Researcher: The target is the bacterial small ribosomal subunit protein bS20: MAKSKSAIKRHKQSLKRRTRNRHVRSSVRSAIKEVRSALENRNTEEAGKVLSKAASVISRAGSKGVVHRKTVARKVARLSRAVHKAAPGSA

The starting nanobody, numbered sequentially along its chain, is: QVQLQESGGGLVQPGGSLRLSCAASGSISSFIDIGWYRQAPGKQRELVAAIVDIGGTDYADSVKGRFTISRDNAKNTVYLQMNSLKPEDTAVYYCTALSKTDYRSYWGQGTQVTVSS

Predicted structure:
Amino acid sequence: MAKSKSAIKRHKQSLKRRTRNRHVRSSVRSAIKEVRSALENRNTEEAGKVLSKAASVISRAGSKGVVHRKTVARKVARLSRAVHKAAPGSA
Amino acid sequence: QVQLQESGGGLVQPGGSLRLSCAASGSISSFIDIGWYRQAPGKQRELVAAIVDIGGTDYADSVKGRFTISRDNAKNTVYLQMNSLKPEDTAVYYCTALSKTDYRSYWGQGTQVTVSS
Repeated sequence: MAKSKSAIKRHKQSLKRRTRNRHVRSSVRSAIKEVRSALENRNTEEAGKVLSKAASVISRAGSKGVVHRKTVARKVARLSRAVHKAAPGSA
Repeated sequence: QVQLQESGGGLVQPGGSLRLSCAASGSISSFIDIGWYRQAPGKQRELVAAIVDIGGTDYADSVKGRFTISRDNAKNTVYLQMNSLKPEDTAVYYCTALSKTDYRSYWGQGTQVTVSS
């Protein structure tokens, strides 16, 4: 039943990674929610501004390996499309 | 004001290919996104493909694997490479962009793509 020093070290490092990853994923969800909230309020200018912030948060999550690169690209593109669809068009 | 000019449409046989171009009057980096919608007669306008400034892309399920969107920032031009064309792809194709500066969407006049025997 004795655990090796290396097994204990690996377990502690695993816990640190899981905590960081949960925080990063929570930041991604919050950023997406901000864009959707601005769209629900029909504030397209605010939605565009918070979209830039959300794209940065999601891209950093991809760089940290918490979110896969293709998932980063898809999420950002779909948020951008939602803002685009809501935006007033030039006649 | 932003101007978008499409070109490259035409008549093509099923299984054929076309490349559409969208030339923008300003830098593509001034857009949040730029892409292509299409509208067939009697149908609603639908997304085909879009590309965002930070490099994300999205495609309609009906065109995945057949169409590729790309950009040339030096020429301020976005391309849609359309392969394995089907009669269902017949539509007017519109270039459209969302501006970073005024948060408005801009639309080109459209280019006709007809896929017919």

Modeller: Every structure and binding effect here is a computed prediction, not a measurement.

Researcher: Suppose the nanobody carries D58M, in CDR2. Does it become a poorer binder?

Modeller: Yes, far poorer, by prediction. D58 lies against target A77 and forms a salt bridge with R81. Methionine cannot pair with that positive charge, and apparently offers too little in exchange: the variant cannot be placed reliably on the target. The starting design remains our baseline.

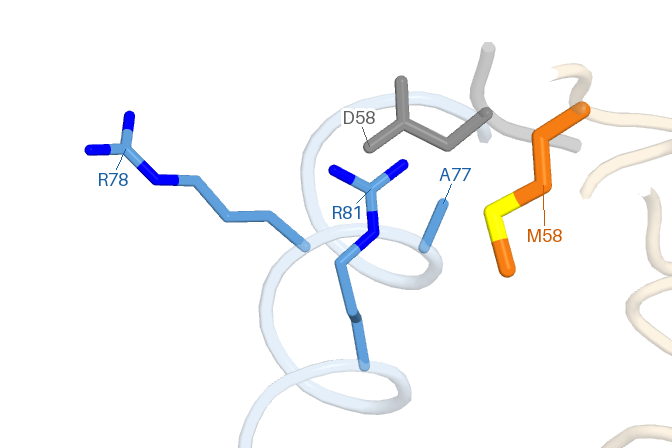
D58M near target A77, R78 and R81, with the old side chain gray, the new one orange and the target's residues blue. Each close-up shows one of several predicted models, with close polar atoms joined by dashes; the text follows the consensus of the predictions, so the two can differ.

Researcher: Is R104W, in CDR3, a gain or a loss for binding?

Modeller: A predicted loss, so the baseline stands. R104 only grazes the target loop at A87, P88 and G89, yet with tryptophan the binding arrangement becomes uncertain. Such light contacts don't explain the result.

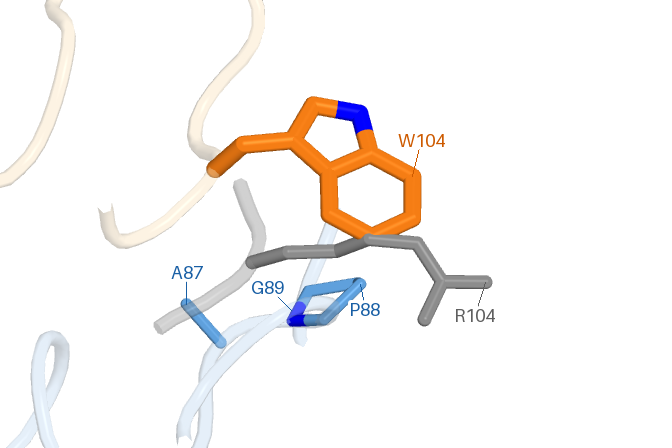
R104W beside target A87, P88 and G89.

Researcher: Would S105K, next door, make binding worse or better?

Modeller: Better, as modelled, and it becomes the baseline. Serine's backbone hydrogen-bonds to the backbone of target P88 and S90. Lysine keeps those bonds, rests against H84 and adds hydrogen bonds to the backbone of H84, K85 and A87. A target helix ends here, and such ends expose carbonyl oxygens, which probably suit a long side chain with a positive tip. Binder R104 also settles against target G89.

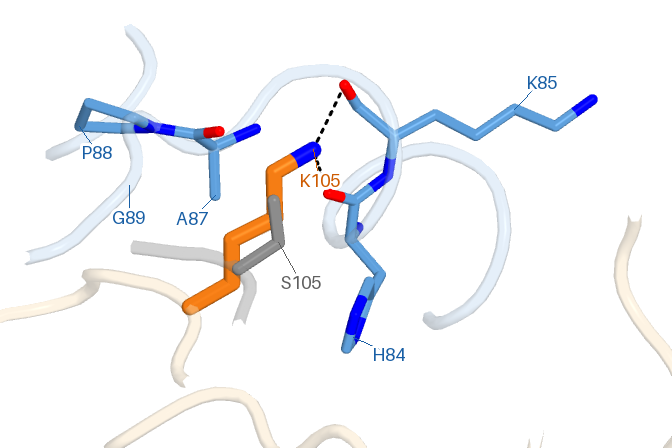
S105K with target H84, K85, A87, P88 and G89.

Researcher: Suppose the next step is I54T, in CDR2. Is that a poorer binder?

Modeller: Yes, it is expected to be poorer, and we keep isoleucine. I54 makes a hydrophobic contact with target V76, whereas the smaller, more polar threonine only brushes A55, S59 and V76. Binder D33 also stops resting against target S80. This spot seems to need nonpolar bulk.

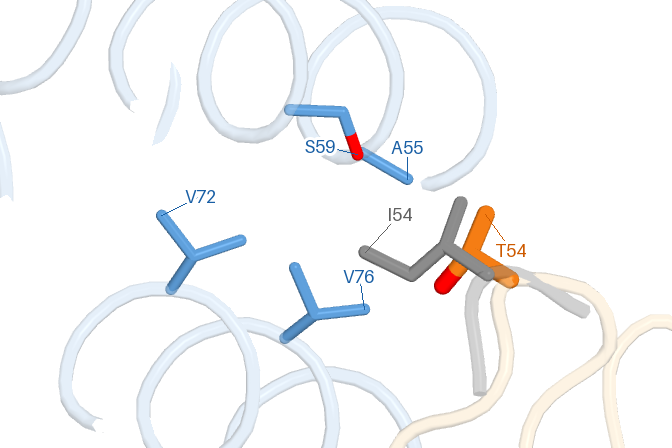
I54T among target A55, S59, V72 and V76.

Researcher: Is I32T/D58L, spanning CDR1 and CDR2, a gain or a loss?

Modeller: A large predicted loss, and neither swap stays. I32 covers target G48 and L51, while D58 pairs with R81. The swaps shrink a hydrophobic side chain and remove a charge, and no dependable complex emerges. Either could be responsible.

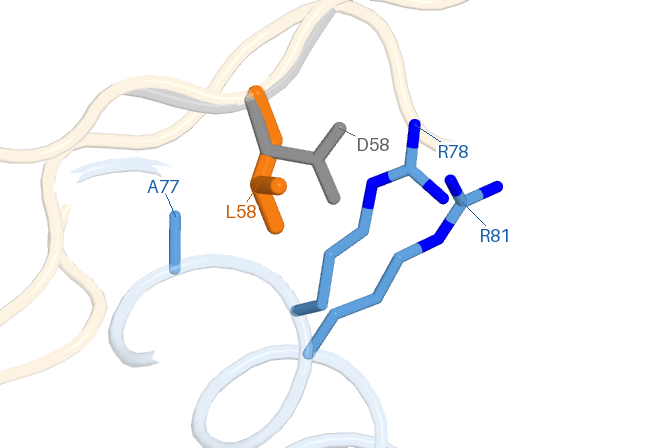
D58L, laid onto the earlier design's pose, near target A77, R78 and R81.

Researcher: Would D58A/R104A make binding worse or better?

Modeller: Far worse in the prediction, so the baseline holds. Alanine can supply neither D58's salt bridge to target R81 nor R104's reach along P88 and G89, where it hydrogen-bonds to the G89 backbone. The variant's position on the target is unresolved, and the two effects can't be separated.

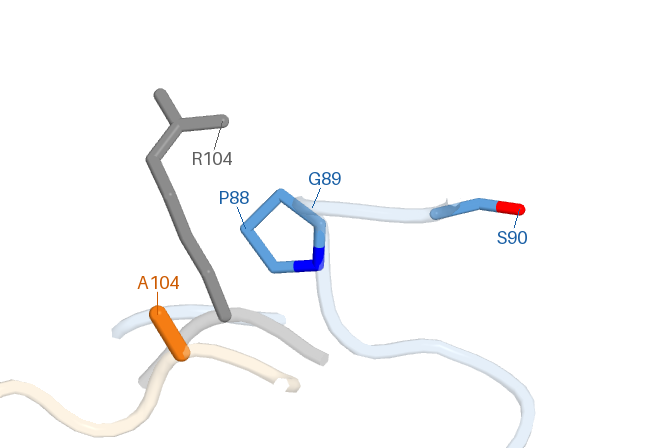
R104A beside target P88, G89 and S90.

Researcher: Suppose we have D58E alone. Does the nanobody bind more poorly?

Modeller: Yes, it is computed to bind much more poorly, and the swap is dropped. Glutamate keeps the charge that pairs with target R81 but adds a carbon, and no clear binding mode results. I infer that charge alone is not enough here, and that side-chain geometry matters.

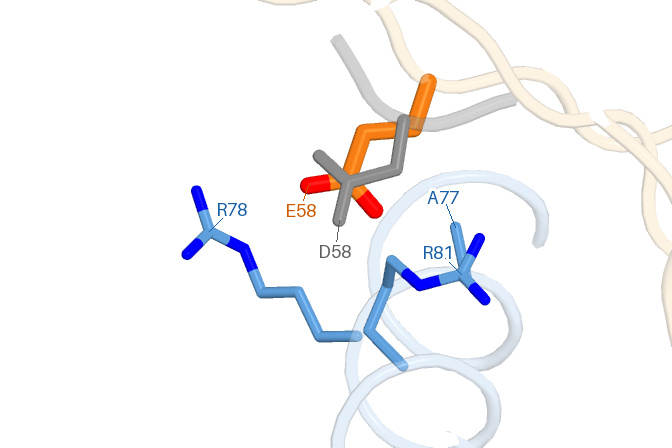
D58E near target A77, R78 and R81.

Researcher: Is G56Y/Y103R, in CDR2 and CDR3, a gain or a loss?

Modeller: A modelled loss, so the baseline is unchanged. Glycine hardly meets target A73 and A77, while tyrosine spreads over V72, A73 and V76. Arginine at 103 touches the same target E45, G48 and K49 as the old ring. Elsewhere, binder D58 gains contact with target A77, but binder D33, V52 and R104 lose their packing against S80, A77 and P88, respectively. The added bulk may come at the expense of the wider fit.

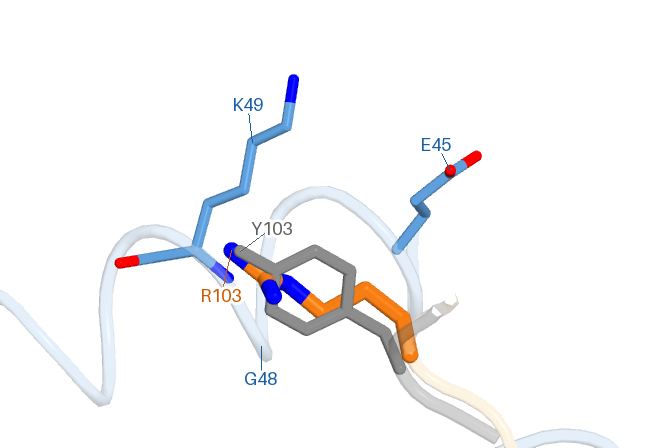
Y103R against target E45, G48 and K49.

Researcher: Would D58Y/Y59Q, both in CDR2, make binding worse or better?

Modeller: Better, according to the prediction, and this is the new baseline. Y58 gives up the salt bridge and lays its ring across target A77, S80 and R81. Q59 skims R81, where Y59 has no lasting contact. Binder V52 shifts from target V76 to S80, while binder I32 and D33 lose packing against G48 and S80. A broad ring on the helix plausibly outweighs an exposed charge pair, though this step alone cannot assign the credit.

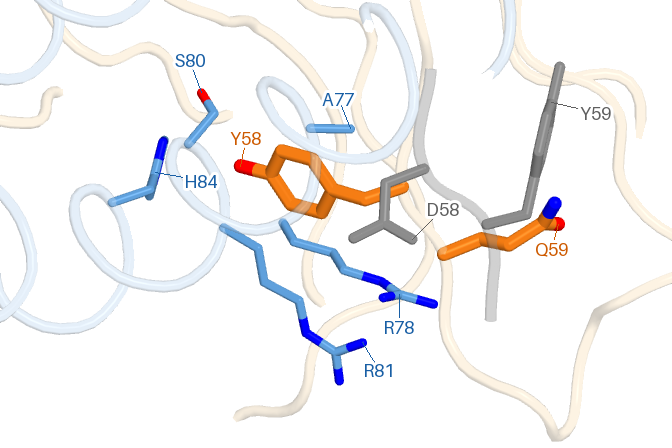
D58Y/Y59Q with target A77, R78, S80, R81 and H84.

Researcher: Suppose we add D33N/Y58D, in CDR1 and CDR2. Is the binder poorer?

Modeller: Yes, far poorer, as computed, so both are discarded. D33 hydrogen-bonds to target S80 and H84 and nestles against H84; neutral asparagine keeps only the S80 bond. D58 recovers the R81 salt bridge but leaves S80, as does binder V52. Binder R104 loses target S90, and framework W107 picks up H84, evidently without making up the difference.

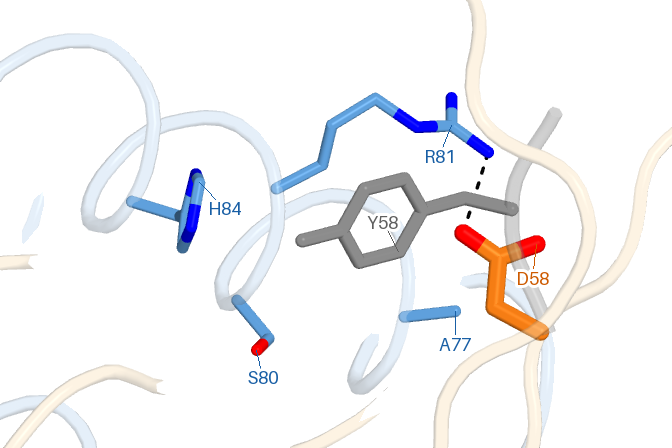
Y58D with target A77, S80, R81 and H84.

Researcher: Is L98H/Y106R, both in CDR3, a gain or a loss?

Modeller: A heavy loss is predicted, and the baseline stays. L98 sits against target V83 and H84, and Y106 against S90. With the replacements, the nanobody finds no convincing placement. Putting polar histidine beside a valine may cost hydrophobic contact, but losing the tyrosine ring could matter too.

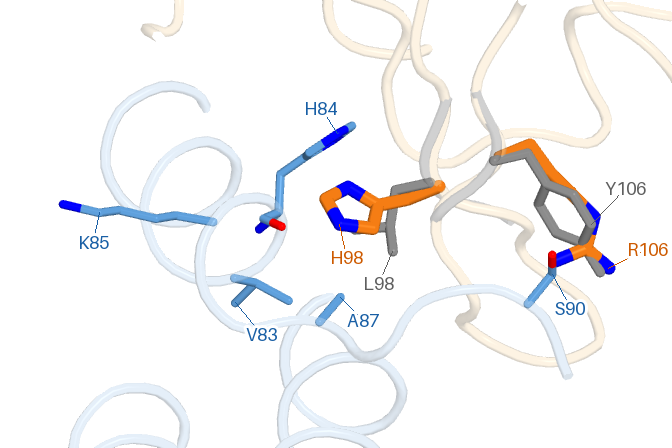
L98H/Y106R, laid onto the earlier design's pose, near target V83, H84, K85, A87 and S90.

Researcher: Would R104L/K105T make binding worse or better?

Modeller: Much worse, by prediction, so we keep both basic residues. In this baseline, R104 forms a salt bridge with target E45, lines P88 to S90 and hydrogen-bonds to the G89 backbone. K105 bonds to the backbone at the helix end. Leucine has no polar tip and threonine is short, which may be why the complex becomes ill-defined.

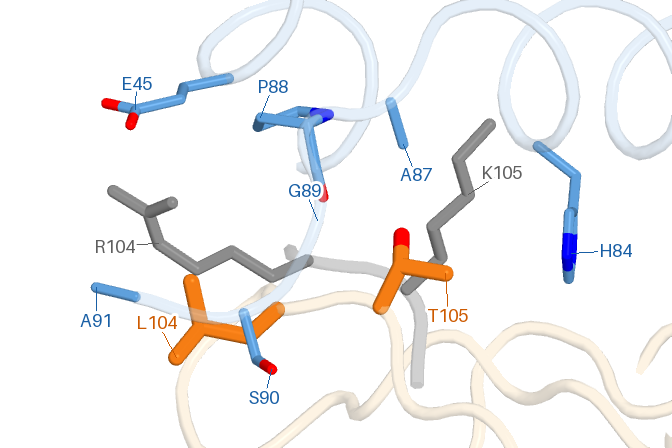
R104L/K105T, laid onto the earlier design's pose, near target E45, H84 and A87 to A91.

Researcher: Suppose D33F/Y103F is present. Does that make a poorer binder?

Modeller: Yes, poorer in the model, and it isn't kept. F33 touches target S80 and H84 but cannot form aspartate's hydrogen bonds. Without its hydroxyl, the ring at 103 meets target E45 and K49 instead of G48 and K49. The whole nanobody shifts, with its V52 leaving target A77 and S80 for A55. The lost hydrogen bonds may help set its position, though the swaps aren't separated.

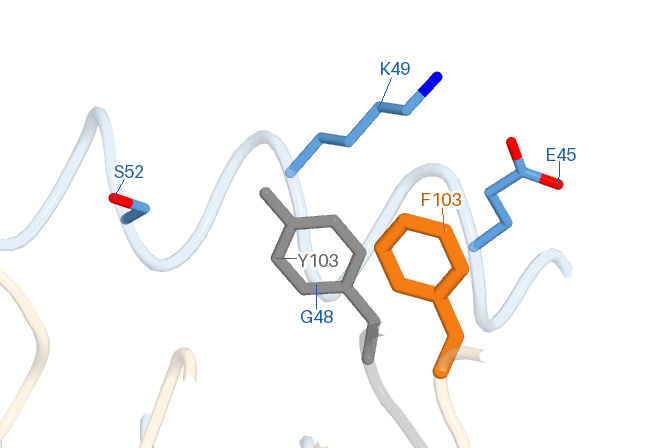
Y103F beside target E45, G48, K49 and S52.

Researcher: Is Y103T on its own a gain or a loss?

Modeller: A large computed loss, so tyrosine stays. Its ring lies over target G48 and K49, and with threonine the docking is uncertain. Glycine leaves an open patch on a helix, which a large side chain can cover and a short one probably cannot.

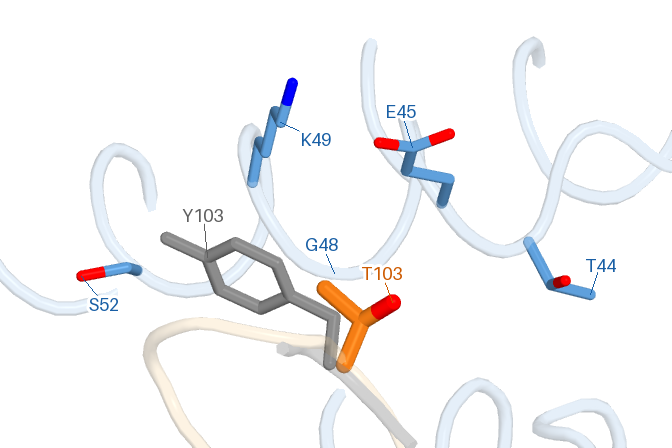
Y103T near target T44, E45, G48, K49 and S52.

Researcher: Would T96S/Y103Q, both in CDR3, make binding worse or better?

Modeller: Far worse, as modelled, leaving the baseline as it is. T96 both touches and hydrogen-bonds to target H84; serine keeps the hydroxyl but lacks the methyl group. Glutamine removes the flat ring from target G48 and K49. No trustworthy arrangement emerges, and either loss of surface could contribute.

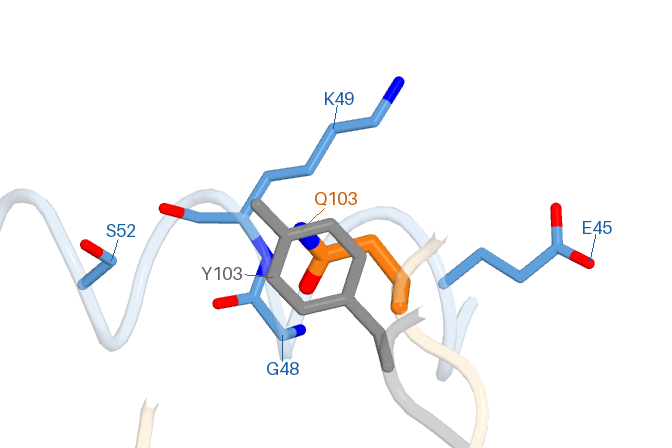
Y103Q near target E45, G48, K49 and S52.

Researcher: Suppose Y58D is the only swap. Is the binder poorer?

Modeller: Yes, predicted to be poorer, so Y58 stays. Aspartate touches target A77 and restores the R81 salt bridge, but it and binder V52 lose S80. Added packing by binder I32, D33 and K105 doesn't compensate. This isolates the tyrosine as useful. The drop is also smaller than with D33N/Y58D, suggesting that D33's hold on target H84 matters.

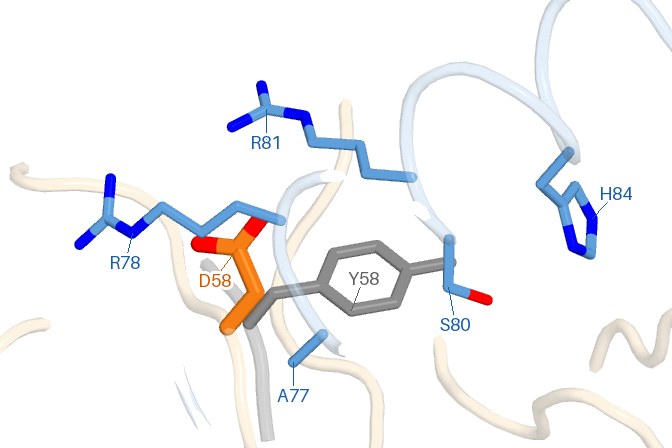
Y58D near target A77, R78, S80, R81 and H84.

Researcher: Is G56A/Q59W, in CDR2, a gain or a loss?

Modeller: A predicted gain, and it becomes the baseline. Alanine's methyl group turns a glancing touch on target A73 into real packing. Q59 only skims target R81, whereas W59 hydrogen-bonds to it through its own backbone, so tryptophan may act by positioning the chain. Binder I32 regains target G48, while binder V52 and I54 lose A77 and A55. Either swap, or both, could drive the gain.

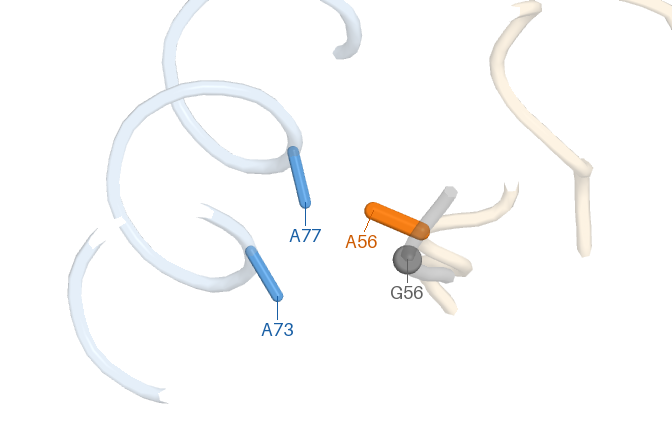
G56A beside target A73 and A77.

Researcher: On this baseline, would Y58D make binding worse or better?

Modeller: Far worse, by prediction, and it is not kept. The salt bridge to target R81 returns and binder I54 regains target A55, but the ring's coverage of S80 goes, along with W59's backbone bond to R81. The penalty is larger than before, perhaps because Y58 helps hold that bond in place.

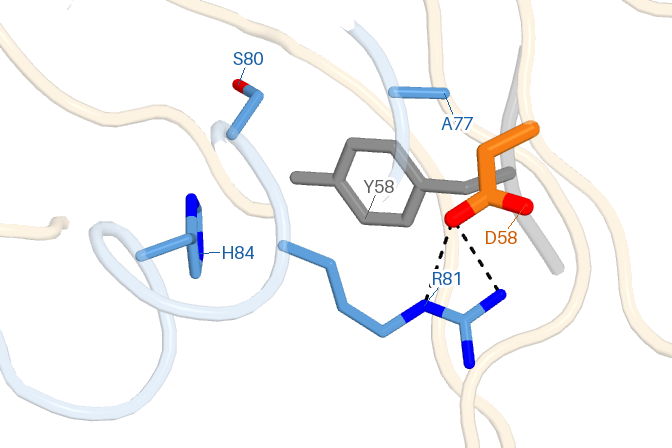
Y58D with target A77, S80, R81 and H84.

Researcher: Which design is best overall?

Modeller: The one carrying G56A/D58Y/Y59W/S105K. It is predicted to bind far better than the start, with a confidently modelled interface: QVQLQESGGGLVQPGGSLRLSCAASGSISSFIDIGWYRQAPGKQRELVAAIVDIGATYWADSVKGRFTISRDNAKNTVYLQMNSLKPEDTAVYYCTALSKTDYRKYWGQGTQVTVSS

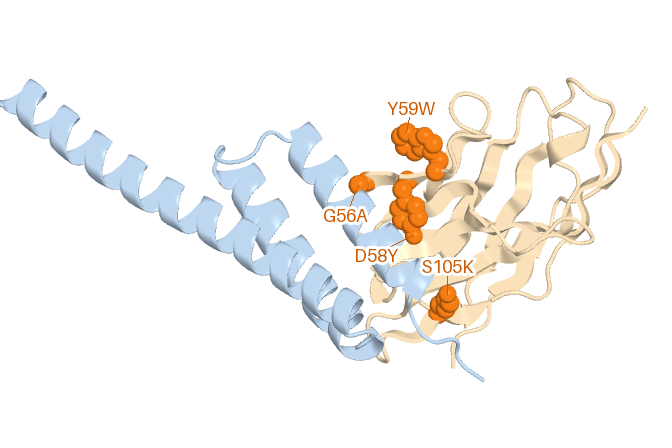
The final complex, with the target pale blue, the binder pale orange and side chains that differ from the start as orange spheres.

Researcher: What does this target want from a binder?

Modeller: Along the target helix from A73 to H84, the predictions favor close packing. Tyrosine at binder position 58 covers A77, S80 and R81 and beats an aspartate salt bridge, while isoleucine at 54 meets V76. A56 and W59 help as a pair. Target H84 is a hub, hydrogen-bonded by binder D33 and T96 and flanked by L98.

At the helix end and following loop, they favor long, positive side chains that bond to the target backbone: binder K105 and R104. Over target G48, K49 and L51, they favor keeping binder Y103 and I32, though I32, like T96, L98 and Y106, is only ever changed alongside another residue.

They argue against threonine at 54 or 103, tryptophan at 104, removing the acid at 33, and methionine or glutamate at 58. A matching charge or an extra contact is not enough when the surrounding fit suffers.